# Side-chain swaps in an antibody against SdhE

An arginine sits at the start of a helix in the FAD assembly factor SdhE from Gammaproteobacteria, offering a binder both a positive charge and a long flank to lean on. Our antibody Fv meets it with the light chain, while the heavy chain covers more of that helix and the target's C-terminal end.

Target sequence: MTQKAKLKWHCRRGMRELDLLLEGFLVNRYKALSAADRAGFERLLDCRNEDLMTWLIDGGSPQDEQLAGIVDQIRTQYSS

Starting antibody: VH: QVQLQESGPGLVKPSETLSLTCTVSGFSVTKHLWHWVRQAPGKGLEWLGVILNSPVTSYNTPFTSRLTISVDTSKNQFSLKLSSVTAADTAVYYCARTFRILTDHWGQGTLVTVSS VL: EIVLTQSPDFQSVTPKEKVTITCRASQSVSSFLHWYQQKPDQSPKLLIKHASTLMSGIPSRFSGSGSGTDFTLTINSLEAEDAATYYCQQYYSLPDTFGQGTKLEIK

Folding the sequences together gives this model.
Amino acid sequence: MTQKAKLKWHCRRGMRELDLLLEGFLVNRYKALSAADRAGFERLLDCRNEDLMTWLIDGGSPQDEQLAGIVDQIRTQYSS
Amino acid sequence: QVQLQESGPGLVKPSETLSLTCTVSGFSVTKHLWHWVRQAPGKGLEWLGVILNSPVTSYNTPFTSRLTISVDTSKNQFSLKLSSVTAADTAVYYCARTFRILTDHWGQGTLVTVSS
Amino acid sequence: EIVLTQSPDFQSVTPKEKVTITCRASQSVSSFLHWYQQKPDQSPKLLIKHASTLMSGIPSRFSGSGSGTDFTLTINSLEAEDAATYYCQQYYSLPDTFGQGTKLEIK
């Protein structure tokens, strides 16, 4: 099982927009991220679904700076 | 001034492939979520599937073997192909956009009739 | 998949009456439910987002309530232009699903 395949599995939360946004970011941006931002994305995948919905869909921000940076990148990719 | 417009043949023969295109103006098709929804005459709305241009797709369960949704970034379009159609696939087909949970822009719909 | 069941399927209503339409989900969708209005030969129009938030430009006689599995759309003083079919939609989990629709007619 490749690293990318493990991450894809973790992107599947069973919730509509989370699944699509997380997998989309993995496919489009992950390889271009710095090592620090890759670690941040992997930390984000360990967060609770309720927190991810708040941050990615409802517009809240995590207090953690690393998570906040990744959340901002994900939202920016899917906003015009 | 986001606008979505469906286009494609209005008549498709049974067993053939129904092919529709949604032309997007005012926004990049590479952003947001793009849906296909249909409505058989006199019936309710039926969600078919969604694409995020990555591409990442999800299709409604009855359609997983027959449905393909794709994006053409150069034309700012997304499309639907539904294979092996029958009369049961006769419907008005809508394309729609979701931005931050809001499915707030819909095309005007195009009727596709499946008939011999 | 989450099944949405609306009630009633059809209602003939007198202007100025209060109309209540319900939507029941087969499992919790939190507040991730929209209401749409569709008039004949038109595409659906989003009325109420996220269970209870009225979209801009929608008359204040419309309201939505509920969370979890039970949701209600209310039209507080029906007007003739409100004759339409109303759909709930959940966007909590894939696949997205719609209720079967509630058709309101004036009479």

Every verdict on binding comes from a prediction, and the structures too are computed, not measured. Numbering runs sequentially along each chain, without an antibody scheme. Each trial makes one swap in the baseline, the best design so far.

## Trial 1: heavy Leu33→His

Heavy Leu33, in CDR-H1, rests against the target's Glu17 and Leu20. With histidine, the modelled interaction gets weaker. His33 keeps only the Leu20 contact, and heavy Lys31 loses a hydrogen bond. A polar ring probably suits this greasy spot less well.

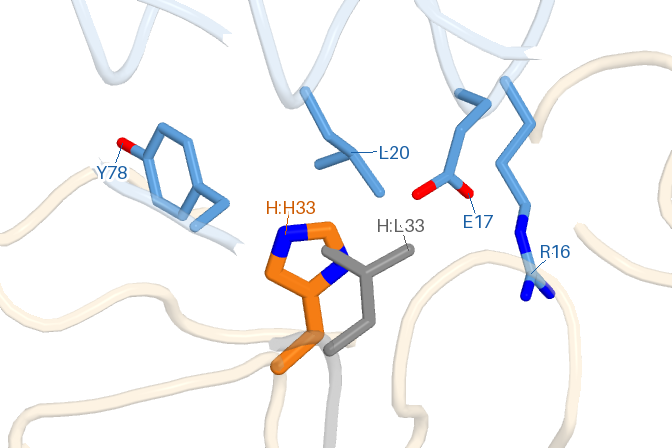
Heavy Leu33→His, with the old side chain in gray, the new one in orange, and target Arg16, Glu17, Leu20 and Tyr78 in blue. These views use one predicted model apiece and draw its polar contacts as dashes; the discussion ignores those that don't recur across predictions.

## Trial 2: heavy Leu52→His

In CDR-H2, heavy Leu52 leans on the target's Tyr78. Predicted affinity falls sharply with histidine. The complex cannot be placed reliably, so lost hydrophobic packing is only a guess at the cause.

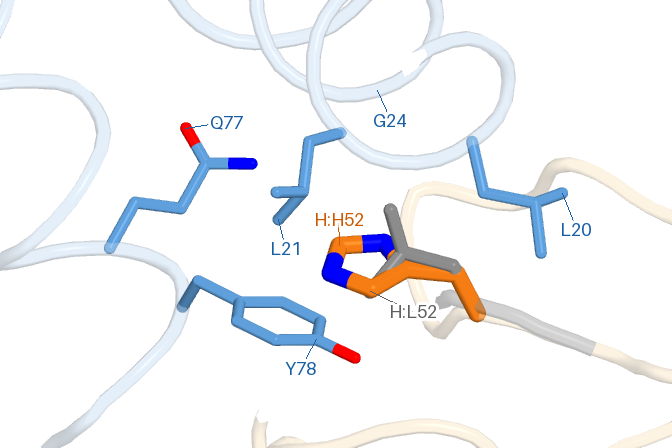
Heavy Leu52→His with target Leu20, Leu21, Gly24, Gln77 and Tyr78.

## Trial 3: heavy Val56→Leu

Heavy Val56, also in CDR-H2, touches the target's Leu20 and Glu23. Leucine is predicted to be deleterious. Its position is uncertain, though a longer side chain might crowd the helix.

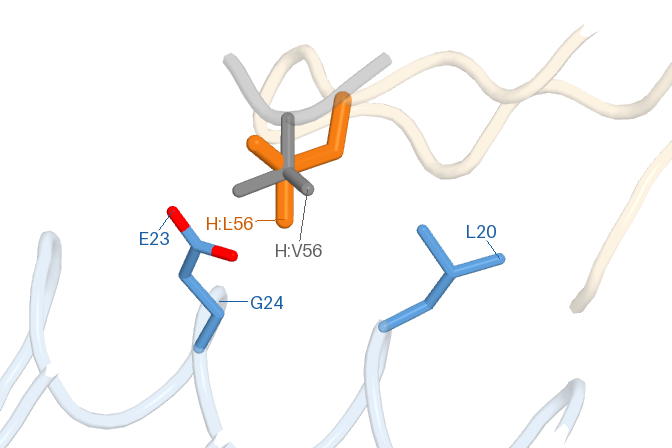
Heavy Val56→Leu with target Leu20, Glu23 and Gly24.

## Trial 4: heavy Lys31→Asn

From CDR-H1, heavy Lys31 hydrogen-bonds to the target backbone at Thr76 and Gln77 and lies against Gln77 and Tyr78. Asparagine makes the modelled interaction much weaker. No dependable structure emerges, but asparagine plausibly lacks the reach and charge to engage this helix end.

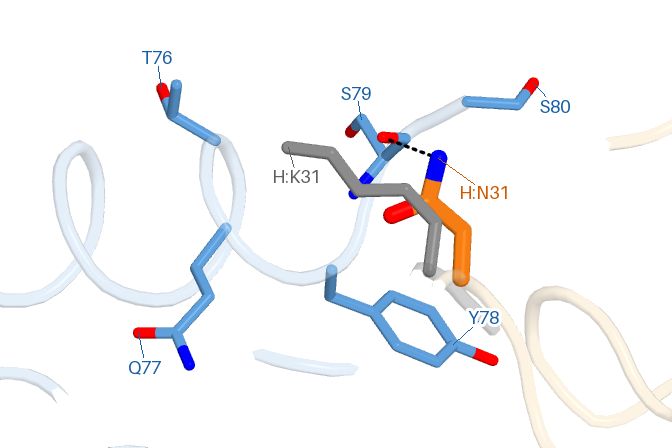
Heavy Lys31→Asn with target residues Thr76 through Ser80.

## Trial 5: heavy Asn53→Tyr

Heavy Asn53, in CDR-H2, hydrogen-bonds through its backbone to the target's Asn28. With tyrosine, predicted affinity rises, and the swap joins the baseline. Tyr53 only grazes the target's Tyr78, but heavy Leu52 and Ser54 gain contacts with the target's Leu21 and Gly24, respectively. The benefit may be indirect, through how the loop settles.

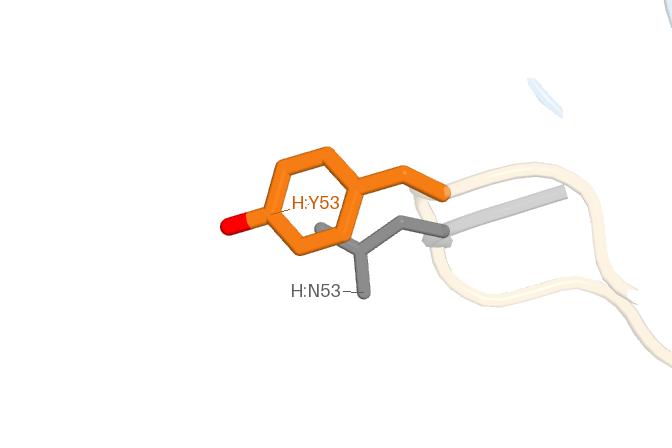
Heavy Asn53→Tyr, with no target residue near enough to draw.

## Trial 6: heavy Leu52→Tyr

In this baseline, heavy Leu52 touches the target's Leu20, Leu21 and Tyr78. Tyrosine is predicted to be beneficial and is carried forward. It keeps those contacts, adds Gly24, and hydrogen-bonds to Gln77 and the Tyr78 backbone, although heavy Ser54 loses its bond to Tyr78. Tyrosine seems to combine broad packing with a polar reach that the smaller histidine lacks.

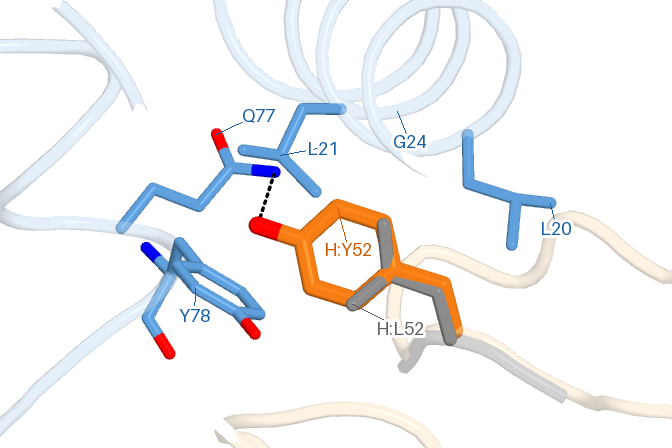
Heavy Leu52→Tyr with target Leu20, Leu21, Gly24, Gln77 and Tyr78.

## Trial 7: heavy Leu33→Tyr

Heavy Leu33 now sits against the target's Leu20 and Tyr78. The modelled interaction gets much weaker with tyrosine. The resulting geometry is unreliable, but together with histidine's result, this suggests a space poorly shaped for rings.

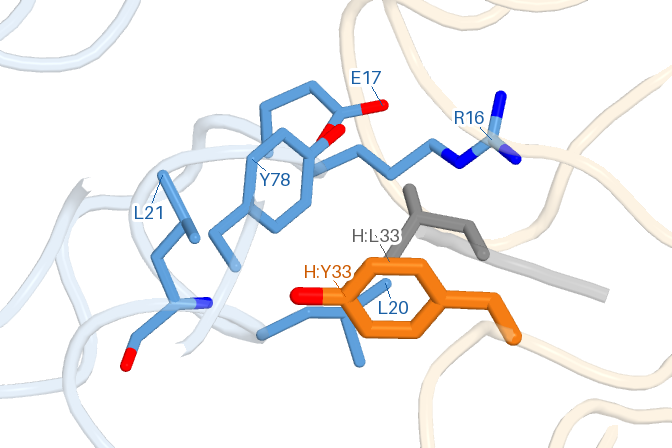
Heavy Leu33→Tyr with target Arg16, Glu17, Leu20, Leu21 and Tyr78.

## Trial 8: heavy Val50→Leu

Heavy Val50, in CDR-H2, is another partner of the target's Leu20. Predicted affinity falls when it becomes leucine. The new side chain touches the same residue, so the contacts do not explain the drop.

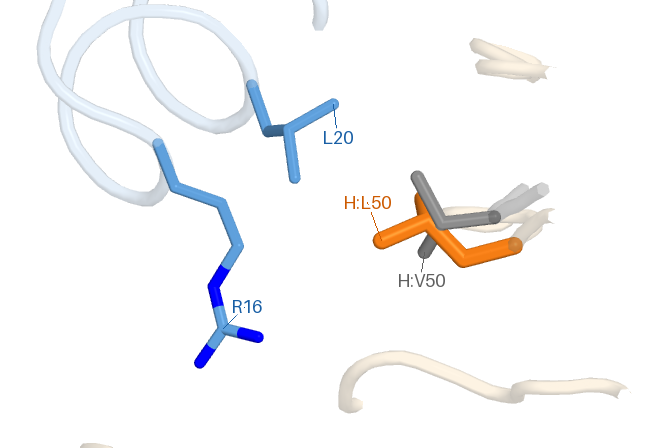
Heavy Val50→Leu with target Arg16 and Leu20.

## Trial 9: light Leu94→Thr

Light Leu94, in CDR-L3, spans the target's Arg16 and Leu20. Threonine is predicted to be strongly deleterious. It trades that packing for hydrogen bonds to the target backbone at Gly14 and Arg16, while light Tyr91 and Tyr92 lose contacts with Arg16. The new bonds apparently cannot repay the disruption around the arginine.

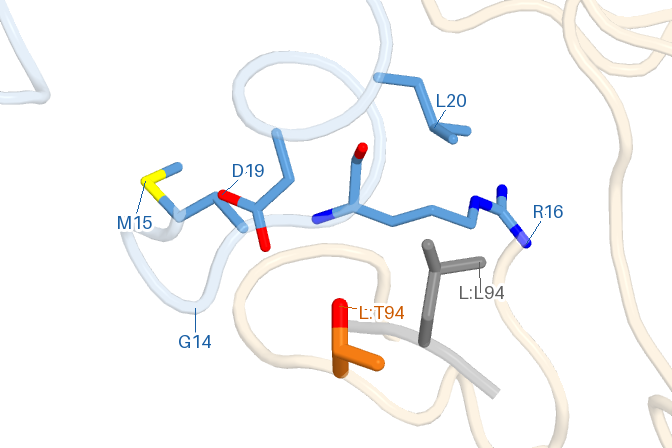
Light Leu94→Thr with target Gly14, Met15, Arg16, Asp19 and Leu20.

## Trial 10: light Tyr91→Asp

Light Tyr91, in CDR-L3, lies against the target's Arg16. With aspartate, the modelled interaction gets weaker, even though Asp91 keeps the contact and adds a salt bridge. Light Asp96 already pairs with this arginine, so burying a second negative charge may be worth less than the aromatic ring.

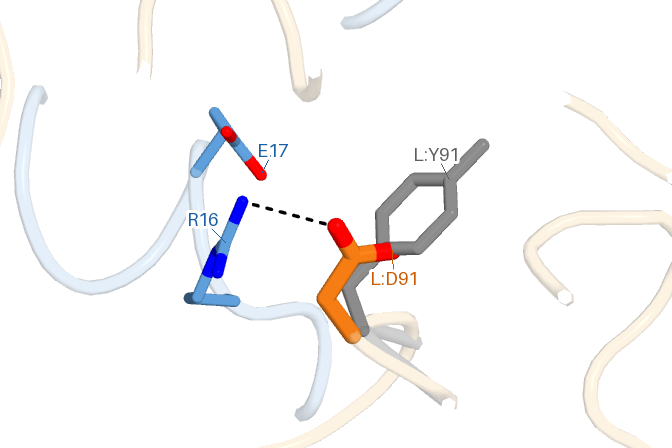
Light Tyr91→Asp with target Arg16 and Glu17.

## Trial 11: heavy Lys31→Gln

Heavy Lys31 still bonds to the target backbone at Thr76 and Gln77, and now touches Tyr78 and Ser79. Predicted affinity falls with glutamine. Gln31 contacts Ser79 and Ser80 and hydrogen-bonds to the latter, but the backbone bonds are gone. As with asparagine, a neutral amide seems a poor substitute for a positive charge near a helix's exposed carbonyls.

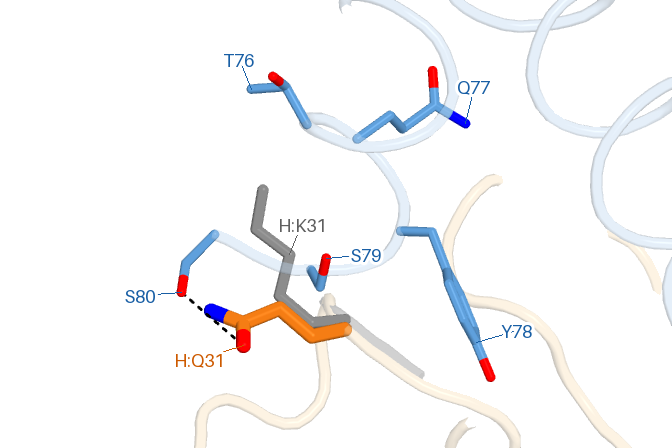
Heavy Lys31→Gln with target residues Thr76 through Ser80.

## Trial 12: light Asp96→Pro

Light Asp96, in CDR-L3, forms a salt bridge with the target's Arg16. Proline brings a steep fall in predicted affinity. There is no trustworthy structure to inspect, but the missing charge is a likely cause, and proline may also distort the loop.

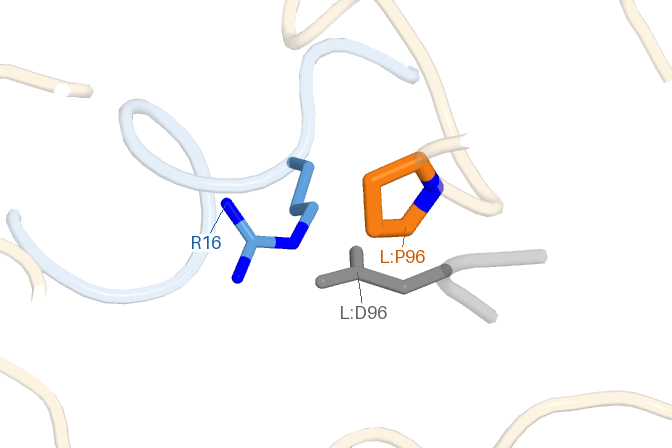
Light Asp96→Pro with target Arg16.

## Trial 13: light Leu94→Phe

Phenylalanine replaces light Leu94 against the target's Arg16 and Leu20. The modelled interaction gets far weaker. Both contacts survive, but heavy Ser54 loses its hold on the target's Gly24 and Gln77. The bulkier ring may shift the whole antibody, and alongside threonine's result it suggests that leucine's size matters.

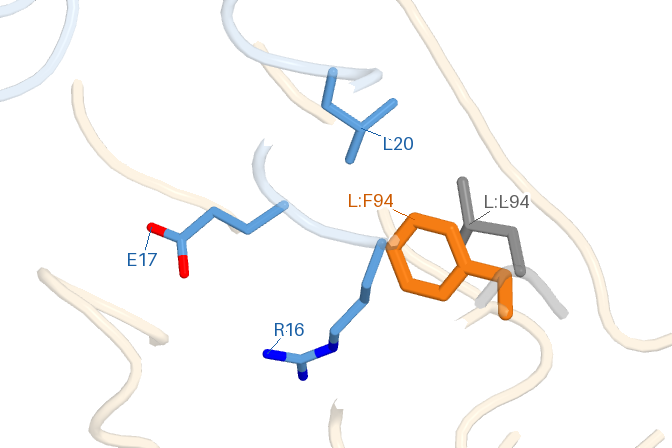
Light Leu94→Phe with target Arg16, Glu17 and Leu20.

## Trial 14: heavy Ile101→Leu

In the baseline, heavy Ile101 of CDR-H3 hydrogen-bonds through its backbone to the target's Glu17. Leucine makes the modelled interaction stronger and is kept. In place of that bond, Leu101 nestles against the target's Glu17, Met53 and Ile57. Branching farther from the backbone probably fits this largely hydrophobic patch better.

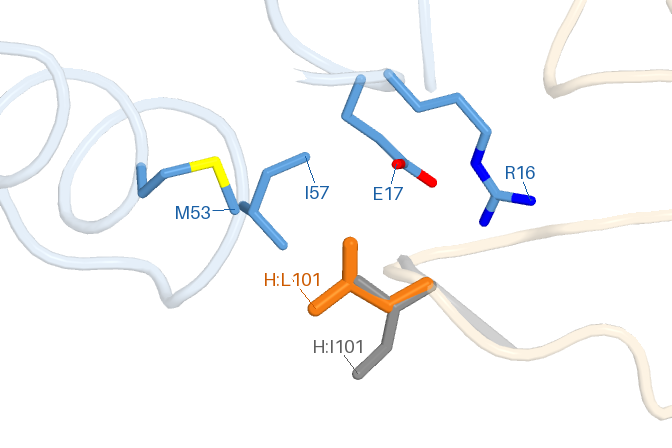
Heavy Ile101→Leu with target Arg16, Glu17, Met53 and Ile57.

## Trial 15: light Ser93→Val

Light Ser93, in CDR-L3, only brushes the target's Gly14 and Arg16. Valine is predicted to be deleterious. It makes the same faint contacts, which leaves the result unexplained.

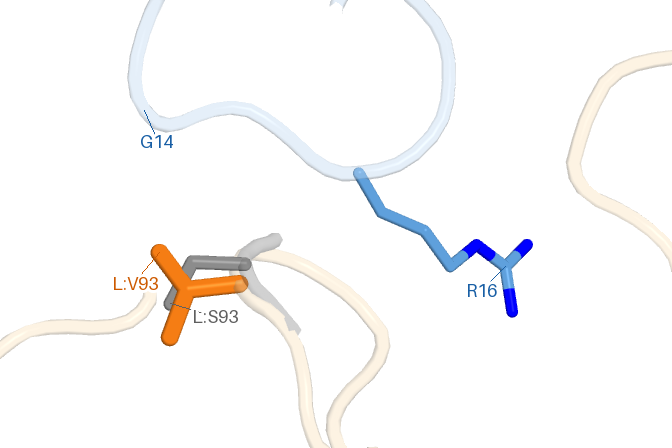
Light Ser93→Val with target Gly14 and Arg16.

## Trial 16: light Tyr92→Glu

Light Tyr92, in CDR-L3, covers the target's Met15 and shares a backbone-to-backbone hydrogen bond with Arg16. With glutamate, predicted affinity falls. The bond remains but the Met15 contact disappears, probably because a carboxylate is a poor partner for methionine.

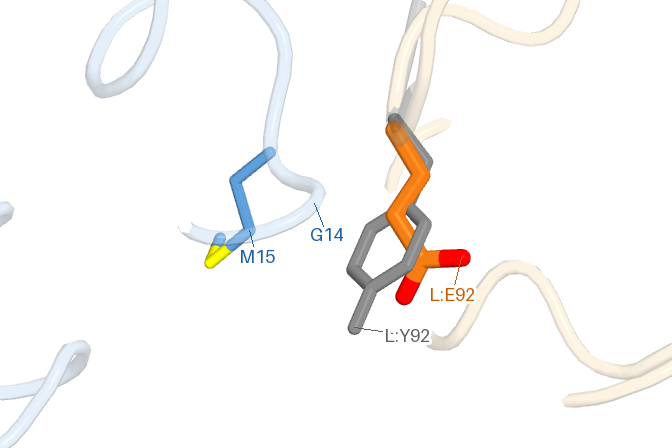
Light Tyr92→Glu with target Gly14 and Met15.

## Heavy Leu52→Tyr + Asn53→Tyr + Ile101→Leu

The best design overall carries these three heavy-chain swaps. Its interface is confidently modelled, and its predicted affinity is far above the starting antibody's.

Final sequence: VH: QVQLQESGPGLVKPSETLSLTCTVSGFSVTKHLWHWVRQAPGKGLEWLGVIYYSPVTSYNTPFTSRLTISVDTSKNQFSLKLSSVTAADTAVYYCARTFRLLTDHWGQGTLVTVSS VL: EIVLTQSPDFQSVTPKEKVTITCRASQSVSSFLHWYQQKPDQSPKLLIKHASTLMSGIPSRFSGSGSGTDFTLTINSLEAEDAATYYCQQYYSLPDTFGQGTKLEIK

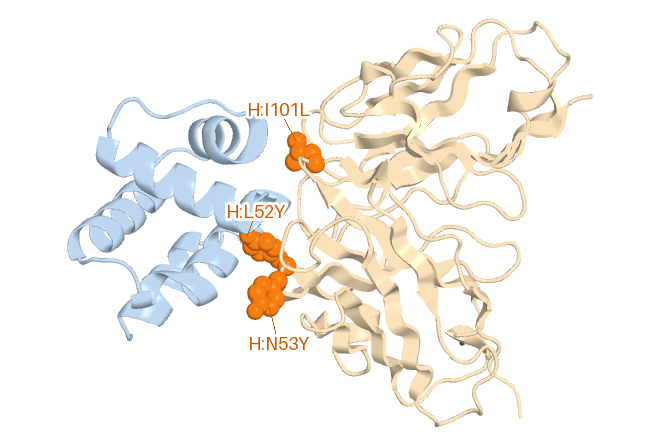
The whole final complex, with the target pale blue, the antibody pale orange, and heavy Tyr52, Tyr53 and Leu101 as orange spheres.

## What SdhE wants from a binder

Around the target's Arg16, the predictions favor an acid at light 96, an aromatic ring at light 91 and leucine at light 94, with light Tyr92 covering the target's Met15.

Near the target's Leu20, they favor modest aliphatic side chains: heavy Leu33, Val50 and Val56. Heavy 52 suits a tyrosine that both packs and hydrogen-bonds, and tyrosine at heavy 53 appears to help indirectly. Lysine is preferred at heavy 31 for the target's C-terminal helix end, and leucine at heavy 101 for its Met53 and Ile57.

The predictions argue against rings at heavy 33 or light 94, histidine at heavy 52, amides at heavy 31, lengthening either valine, and valine at light 93. They also disfavor removing the light Asp96 salt bridge, or giving up the packing around it for extra acids or hydrogen bonds.